Tuning a minibinder against an N-acetyltransferase domain

The starting design is an 86-residue minibinder that lays its fourth strand alongside a strand of its target, an N-acetyltransferase domain-containing protein from Actinomycetota. All structures and binding effects here are computed, and none has been measured.

Target sequence: MNPTVLIDRATEADLPAILALEETGFSASSRWVAASWSPELSGADHLVSAARAPDGVVLGVAAFQQIAEVADLNRVVVAASARGQGLGRALVAEGLAWAAERGAERMLLEVEWANEPALALYRGLGFVVISHRVNYYGTNRDALVMQRELVRGEAIA

Starting binder: GSMLSKPIFFLPRSYEKNLEELVERLKKIEGVKSAKLEYAEEFDNWRIFVIFDERADEEEIRRIVLEEMEGLGAIVAMRTIPIPDQ

Folding the sequences together gives this model.
Amino acid sequence: MNPTVLIDRATEADLPAILALEETGFSASSRWVAASWSPELSGADHLVSAARAPDGVVLGVAAFQQIAEVADLNRVVVAASARGQGLGRALVAEGLAWAAERGAERMLLEVEWANEPALALYRGLGFVVISHRVNYYGTNRDALVMQRELVRGEAIA
Amino acid sequence: GSMLSKPIFFLPRSYEKNLEELVERLKKIEGVKSAKLEYAEEFDNWRIFVIFDERADEEEIRRIVLEEMEGLGAIVAMRTIPIPDQ
Repeated sequence: MNPTVLIDRATEADLPAILALEETGFSASSRWVAASWSPELSGADHLVSAARAPDGVVLGVAAFQQIAEVADLNRVVVAASARGQGLGRALVAEGLAWAAERGAERMLLEVEWANEPALALYRGLGFVVISHRVNYYGTNRDALVMQRELVRGEAIA
Repeated sequence: GSMLSKPIFFLPRSYEKNLEELVERLKKIEGVKSAKLEYAEEFDNWRIFVIFDERADEEEIRRIVLEEMEGLGAIVAMRTIPIPDQ
């Protein structure tokens, strides 16, 4: 029996849990640190969504920012033990809904070209590749820029 | 002013009856002006658009949603936003 997971807005109180997720999901050179997360959690033009187990354990987070008509998906982290359950998709869908209701016309993201699970996730949510940045993450580690168009009030989620 | 709560349910289409029962419970909350269920084909999820005024309590809406979803293994995303006066 799978417990119900709640996705809602993260706050500064969640910062320790978010940092713990970063340690399990990324190398030291790739992980975000507290100084990167704090502005995302407190910014007026930002949303951090958290997926929570019934006992309050944070299973994943996603960070978004919107400036004028453009939103960005800045980070998605899902605990390794919780992957494959649709949490990444739900976290991003919440951000798309948030951005659309604030009047964003599109959302952008960057993803490593070889990251097939993330690419499948984003394509399933209607993102399409619009650009390619050679060696963005290092030698032979290109980034794809993906975009999803938004319509306010449309059924993003 | 009015508020919108738009819970999103990542559940298969076979859960339609569960969600219809939830909609009927939500409609009975004092201050709820409407509750509408929709299935989003593109994202394979459900959503309920709950419009309510200051007589309703956002926390009661959340409690009822989570109560009805208990044991189903759902992923539920919840936010409440103001509705502009137009």

The binder's Ala74, Val76 and Met78 form backbone hydrogen bonds along the target's Val5 and Ile7. Binder Ile75 packs against target Ile7, Gly86 and Leu87, while binder Lys6, Glu42 and Arg79 form salt bridges with target Glu101, Arg148 and Glu94, respectively. Each mutant changes the binder and is compared with the baseline, the best design so far.

True or false: Ala74Gly would boost predicted affinity for the target.

Result: True, predicted affinity rises. In the loop before the fourth strand, Ala74 hydrogen-bonds to the target's Thr4 and Val5; Gly74 pairs with the backbone of Pro3 and Val5. The binder shifts, bringing its Ile8 against target Pro3, Val5 and Gln85 and breaking the Lys6 salt bridge. Glycine's small size and flexibility may let the backbones fit better. This mutant becomes the baseline.

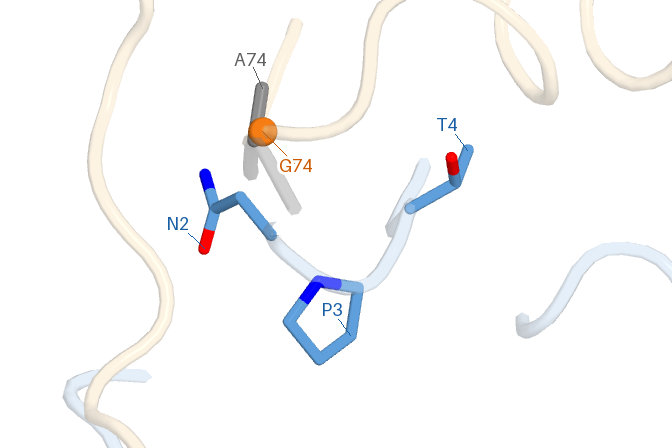
Ala74Gly near target Asn2, Pro3 and Thr4, with the old side chain gray, the new residue orange and the target blue. Each close-up shows one of several predicted models, with close polar atoms joined by dashes; the description keeps to bonds found in a majority of the models.

Is any binding penalty predicted from Met3Lys, Pro7Phe, Phe10Asn and Glu42Ile together?

Result: Yes, a penalty. Ile42 cannot keep the salt bridge to target Arg148, and instead contacts Arg89 and Ala155. Asn10 trades packing on target Arg89 and Ala90 for a hydrogen bond to Glu94, while Lys3 and Phe7 find no lasting partners. The pose moves, and no single change can be blamed.

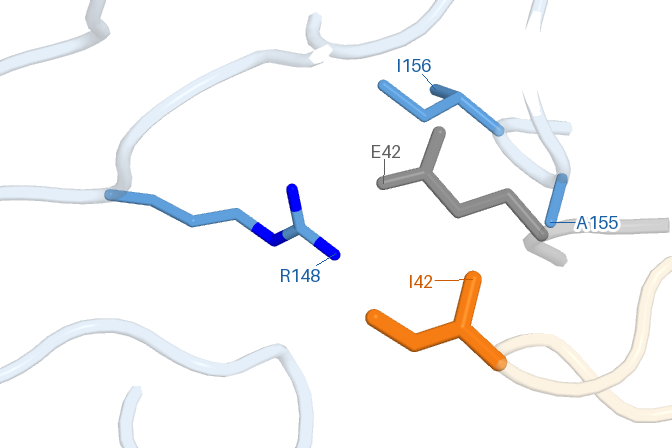
Glu42Ile beside target Arg148, Ala155 and Ile156.

Would the Arg62Trp, Gly73Met mutant be a stronger or a weaker candidate?

Result: Much weaker, the prediction suggests, with no reliable placement on the target. In the baseline, Arg62 on the second helix pairs with target Asp8, and Gly73 skims target Asn2 to Thr4. Lost charge or added bulk could be responsible.

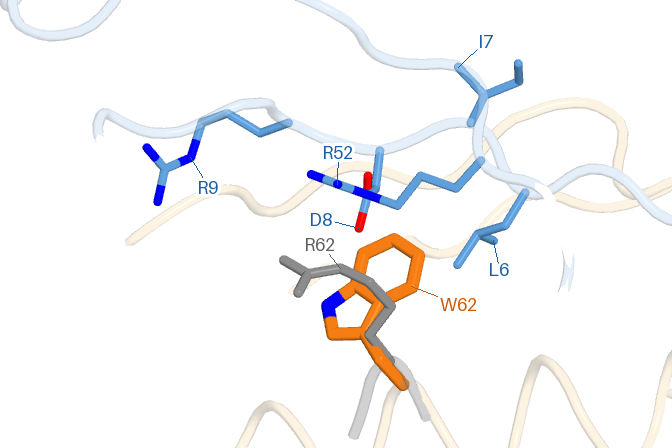
Arg62Trp, overlaid on the baseline pose, near target Asp8 and Arg52.

How is predicted binding affected by Phe10Tyr with Gly73Leu?

Result: Very negatively, and the pose becomes uncertain. Tyrosine adds a hydroxyl to the ring resting on target Arg89 and Ala90. Leucine, like methionine before it, may crowd the loop against the start of the target chain.

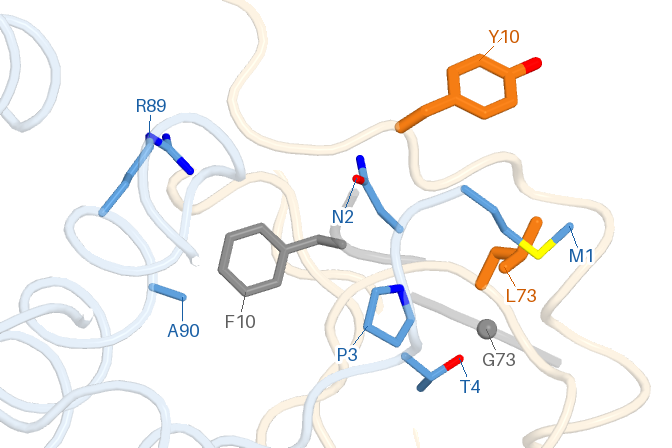
Gly73Leu and Phe10Tyr with target Met1 to Thr4, Arg89 and Ala90.

True or false: Leu4Val with Ala77Leu would raise predicted affinity.

Result: False; it falls sharply, leaving no dependable pose. Leu4 only grazes target Ser81. Ala77 lies on the pairing strand near target Ile7 and Glu94, where leucine may not fit.

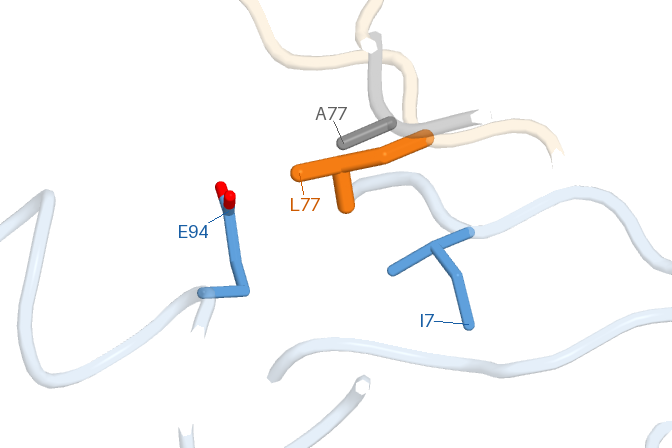
Ala77Leu beside target Ile7 and Glu94.

Does Arg47His carry a predicted binding penalty?

Result: Yes, it does. From the third strand, Arg47 forms salt bridges with target Glu94 and Glu101. Histidine, shorter and mostly uncharged, rests on target Ala155 instead, and the binder shifts. Losing that charge pairing plausibly contributes.

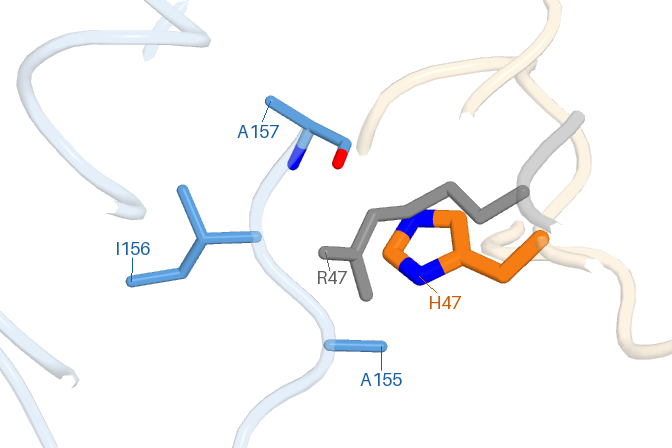
Arg47His near target Ala155, Ile156 and Ala157, with the baseline binder overlaid on the mutant's pose.

Would Val76Ile with Arg79Ala make a stronger or a weaker candidate?

Result: Far weaker, by prediction, and its position is unresolved. Val76 pairs with the backbone of target Val5 and Ile7, which isoleucine could in principle also do. Alanine cannot replace Arg79's salt bridges to target Glu94 and Glu101, making it the likelier cause.

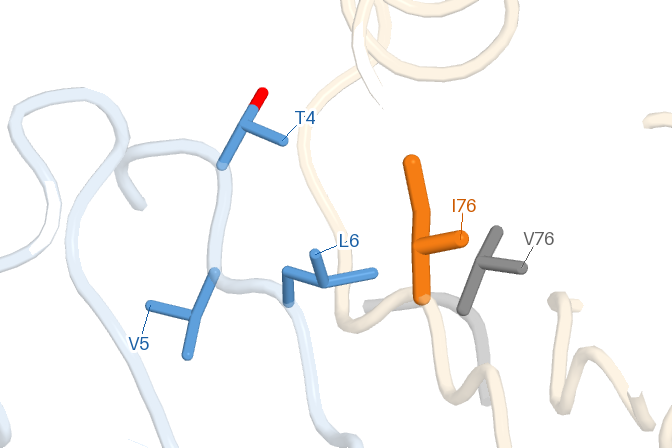
Val76Ile beside target Thr4, Val5 and Leu6.

How do Glu58Lys and Met78Ser together affect modelled binding?

Result: Very negatively; no convincing complex forms. Lysine puts a positive charge where Glu58 pairs with target Arg9. Serine removes the greasy side chain that Met78 lays on target Leu6. Either could hurt.

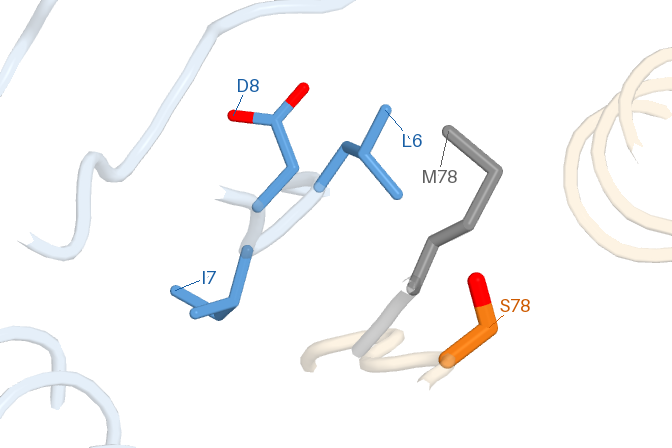
Met78Ser near target Leu6, Ile7 and Asp8.

True or false: Lys6Glu, Phe43Leu, Glu70Ser and Gly74Ser together would boost predicted affinity.

Result: False; it drops steeply, and the docking is unreliable. Phe43 packs on target Ala93, Leu96 and Arg148, a patch leucine may fill less well, and serine adds a side chain at the strand junction. Lys6 only brushes the target, and Glu70 rests on its Pro54. The effects cannot be separated.

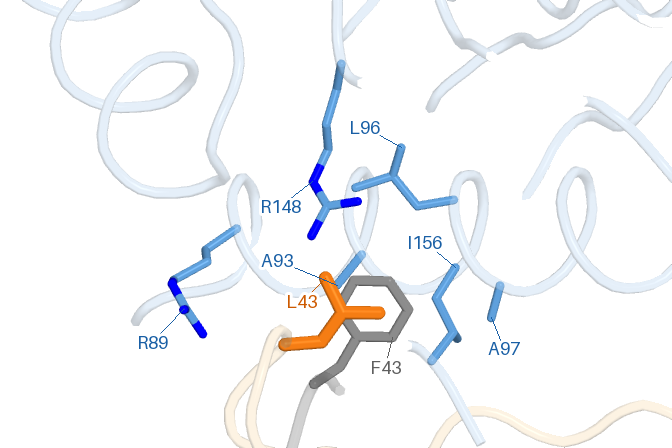
Phe43Leu among target Arg89, Ala93, Leu96 and Arg148.

Any predicted penalty from Gly74Lys?

Result: Yes, a heavy one, with no trustworthy pose. This change alone disrupts a design in which Gly74 bonds to the backbone of target Pro3 and Val5. Together with the alanine and serine results, it suggests this spot is best left without a side chain.

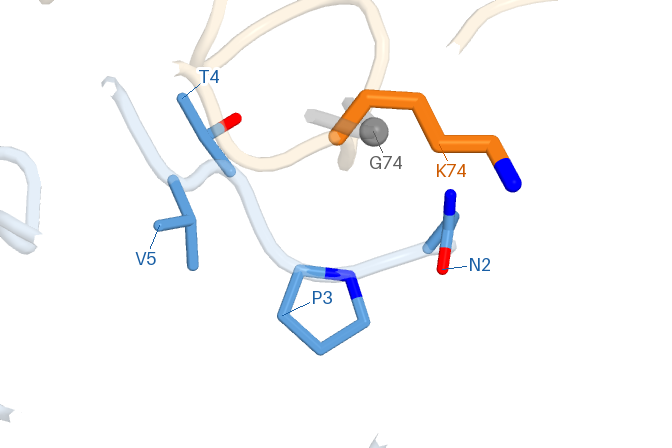
Gly74Lys, overlaid on the baseline pose, beside target Asn2 to Val5.

Is the Val76Phe, Met78Arg mutant expected to bind more strongly or more weakly?

Result: Much more weakly, and it finds no clear seat. Both positions pair with the target's strand. A large ring near target Val5 and a charge against Leu6 may each obstruct that close approach.

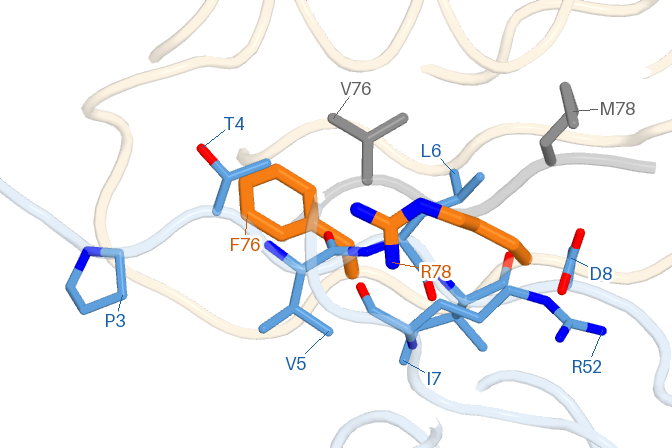
Met78Arg and Val76Phe, overlaid on the baseline pose, along target Pro3 to Asp8.

What happens to predicted binding with Glu42Asp, Arg47Lys, Arg62Gln and Arg79Lys?

Result: It suffers badly, and the pose is in doubt. All the original residues form salt bridges: Glu42 with target Arg148, Arg62 with Asp8, and Arg47 and Arg79 with Glu94 and Glu101. Glutamine drops a charge, while the other changes keep charge but alter reach and geometry, which may matter too.

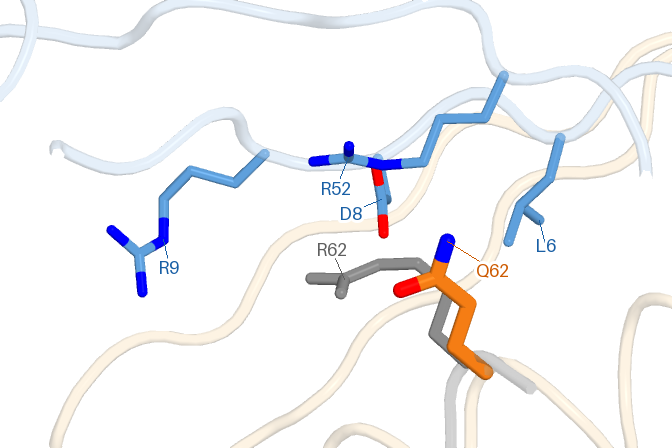
Arg62Gln, overlaid on the baseline pose, near target Asp8, Arg9 and Arg52.

True or false: Lys6His, Phe10Tyr, Glu58Arg and Val76Ala together would improve predicted affinity.

Result: False; it plunges, with no credible arrangement. Arg58 would face the like-charged target Arg9, and alanine favors strands less than valine, which could loosen pairing with target Val5 and Ile7. The roles of His6 and Tyr10 are unclear.

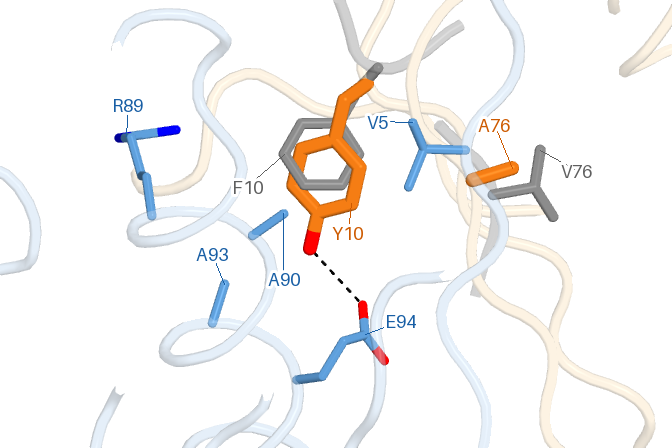
Phe10Tyr and Val76Ala with target Val5, Arg89, Ala90 and Glu94.

Should we expect a binding penalty from Phe10Gln?

Result: None; the prediction is a bonus. Phe10 packs on target Arg89 and Ala90, whereas Gln10 only brushes Arg89. Binder Arg47 and Arg62 gain packing on target Ala97 and Leu6, respectively, while binder Ile8 and Met69 lose some. The contacts do not clearly explain the gain. This is the new baseline.

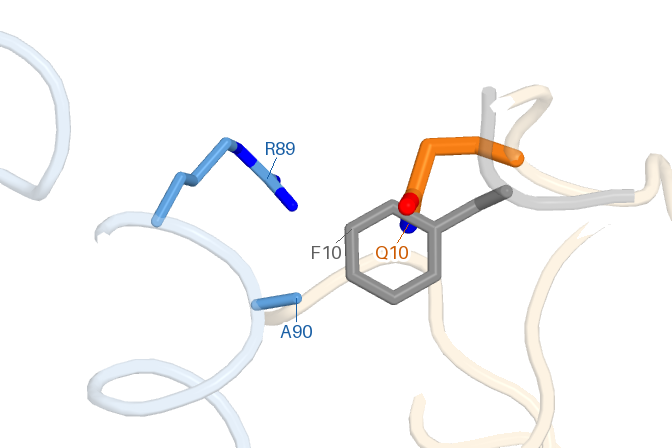
Phe10Gln beside target Arg89 and Ala90.

Would Lys6Val with Pro82Glu give a stronger or a weaker candidate?

Result: Stronger, the model suggests. Lys6 packs on target Pro3, yet neither new residue holds a contact. The binder shifts, setting Phe9 on target Ala90 and Ala93 and Gln10 on Gln85, while Arg47 lets go of Glu94 and Ala97. The benefit appears indirect, and both changes carry forward.

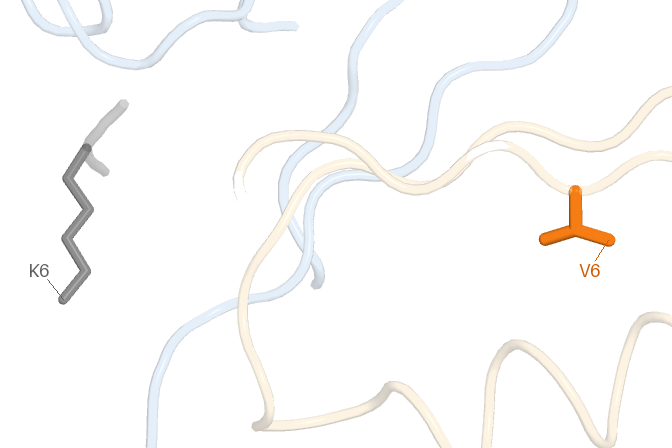
Lys6Val, with the baseline binder overlaid on the mutant's pose and no target residue near enough to draw.

How is predicted binding affected by Pro7Leu?

Result: Very negatively; the binder can no longer be placed with assurance. Pro7 hardly reaches target Glu94, so contacts explain little. Proline's rigid ring may help shape the first strand.

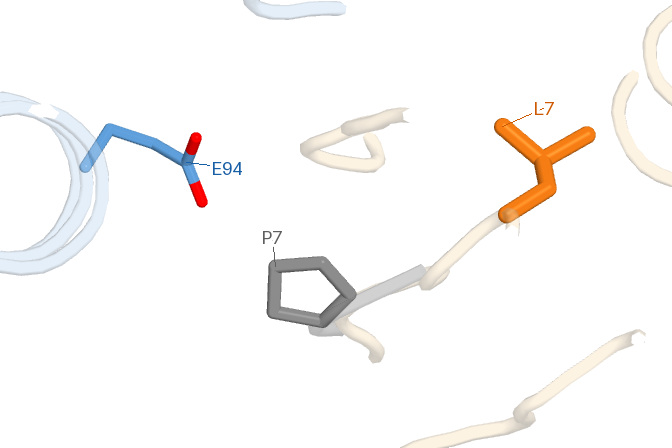
Pro7Leu, overlaid on the baseline pose, near target Glu94.

True or false: Ser5Val, Glu20Asn, Met69Leu and Ile81Val together would boost predicted affinity.

Result: True, predicted affinity goes up. Positions 5 and 20 have no stable target contact before or after. Leu69 keeps the backbone hydrogen bond to target Thr4, and Val81 touches target Glu101 more lightly than isoleucine. Binder Gly71 gains a backbone bond to Thr4, which may help, though no single change earns the credit. All are kept.

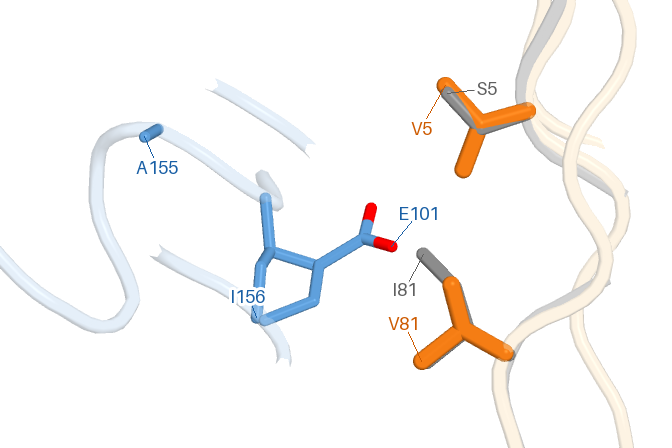
Ile81Val and Ser5Val with target Glu101, Ala155 and Ile156.

This last mutant is the best overall, predicted to bind far better than the start and with a confidently modelled interface. It carries Ser5Val, Lys6Val, Phe10Gln, Glu20Asn, Met69Leu, Ala74Gly, Ile81Val and Pro82Glu.

Final binder: GSMLVVPIFQLPRSYEKNLNELVERLKKIEGVKSAKLEYAEEFDNWRIFVIFDERADEEEIRRIVLEELEGLGGIVAMRTVEIPDQ

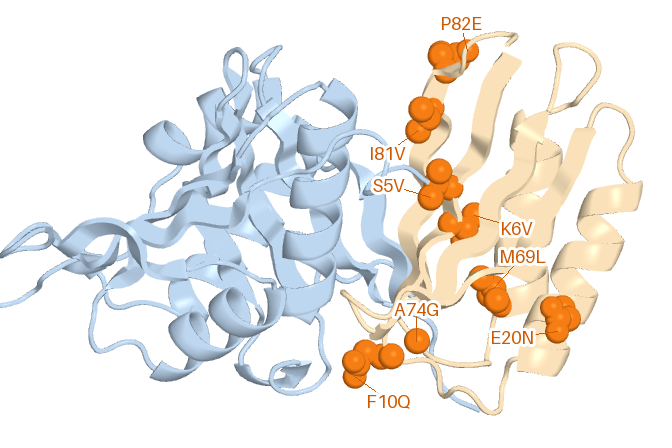
The final complex, with the target pale blue, the binder pale orange and side chains that differ from the start as orange spheres.

The predictions favor a binder that runs its backbone closely along the target's Asn2 to Ile7, with glycine at binder positions 71, 73 and 74 and a compact Val76 and Ala77. Hydrophobic side chains cover the surrounding surface: Ile75 on target Val5, Ile7 and Leu87, Leu66 on Leu6, Phe9 on Ala90 and Ala93, and Phe43 on Leu96 and Leu125. Binder Glu42 meets target Arg148, and binder Arg79 meets target Glu94 and Glu101. At position 10, polar glutamine is preferred to phenylalanine.

The clearest things to avoid are a side chain at position 74, leucine for Pro7, and histidine for Arg47 while it bridges the target's glutamates. On the less certain evidence of combined changes, the predictions also disfavor bulk at 73, 76 or 77, a polar replacement for Met78, and removing, shortening or reversing the charged side chains that form salt bridges with the target.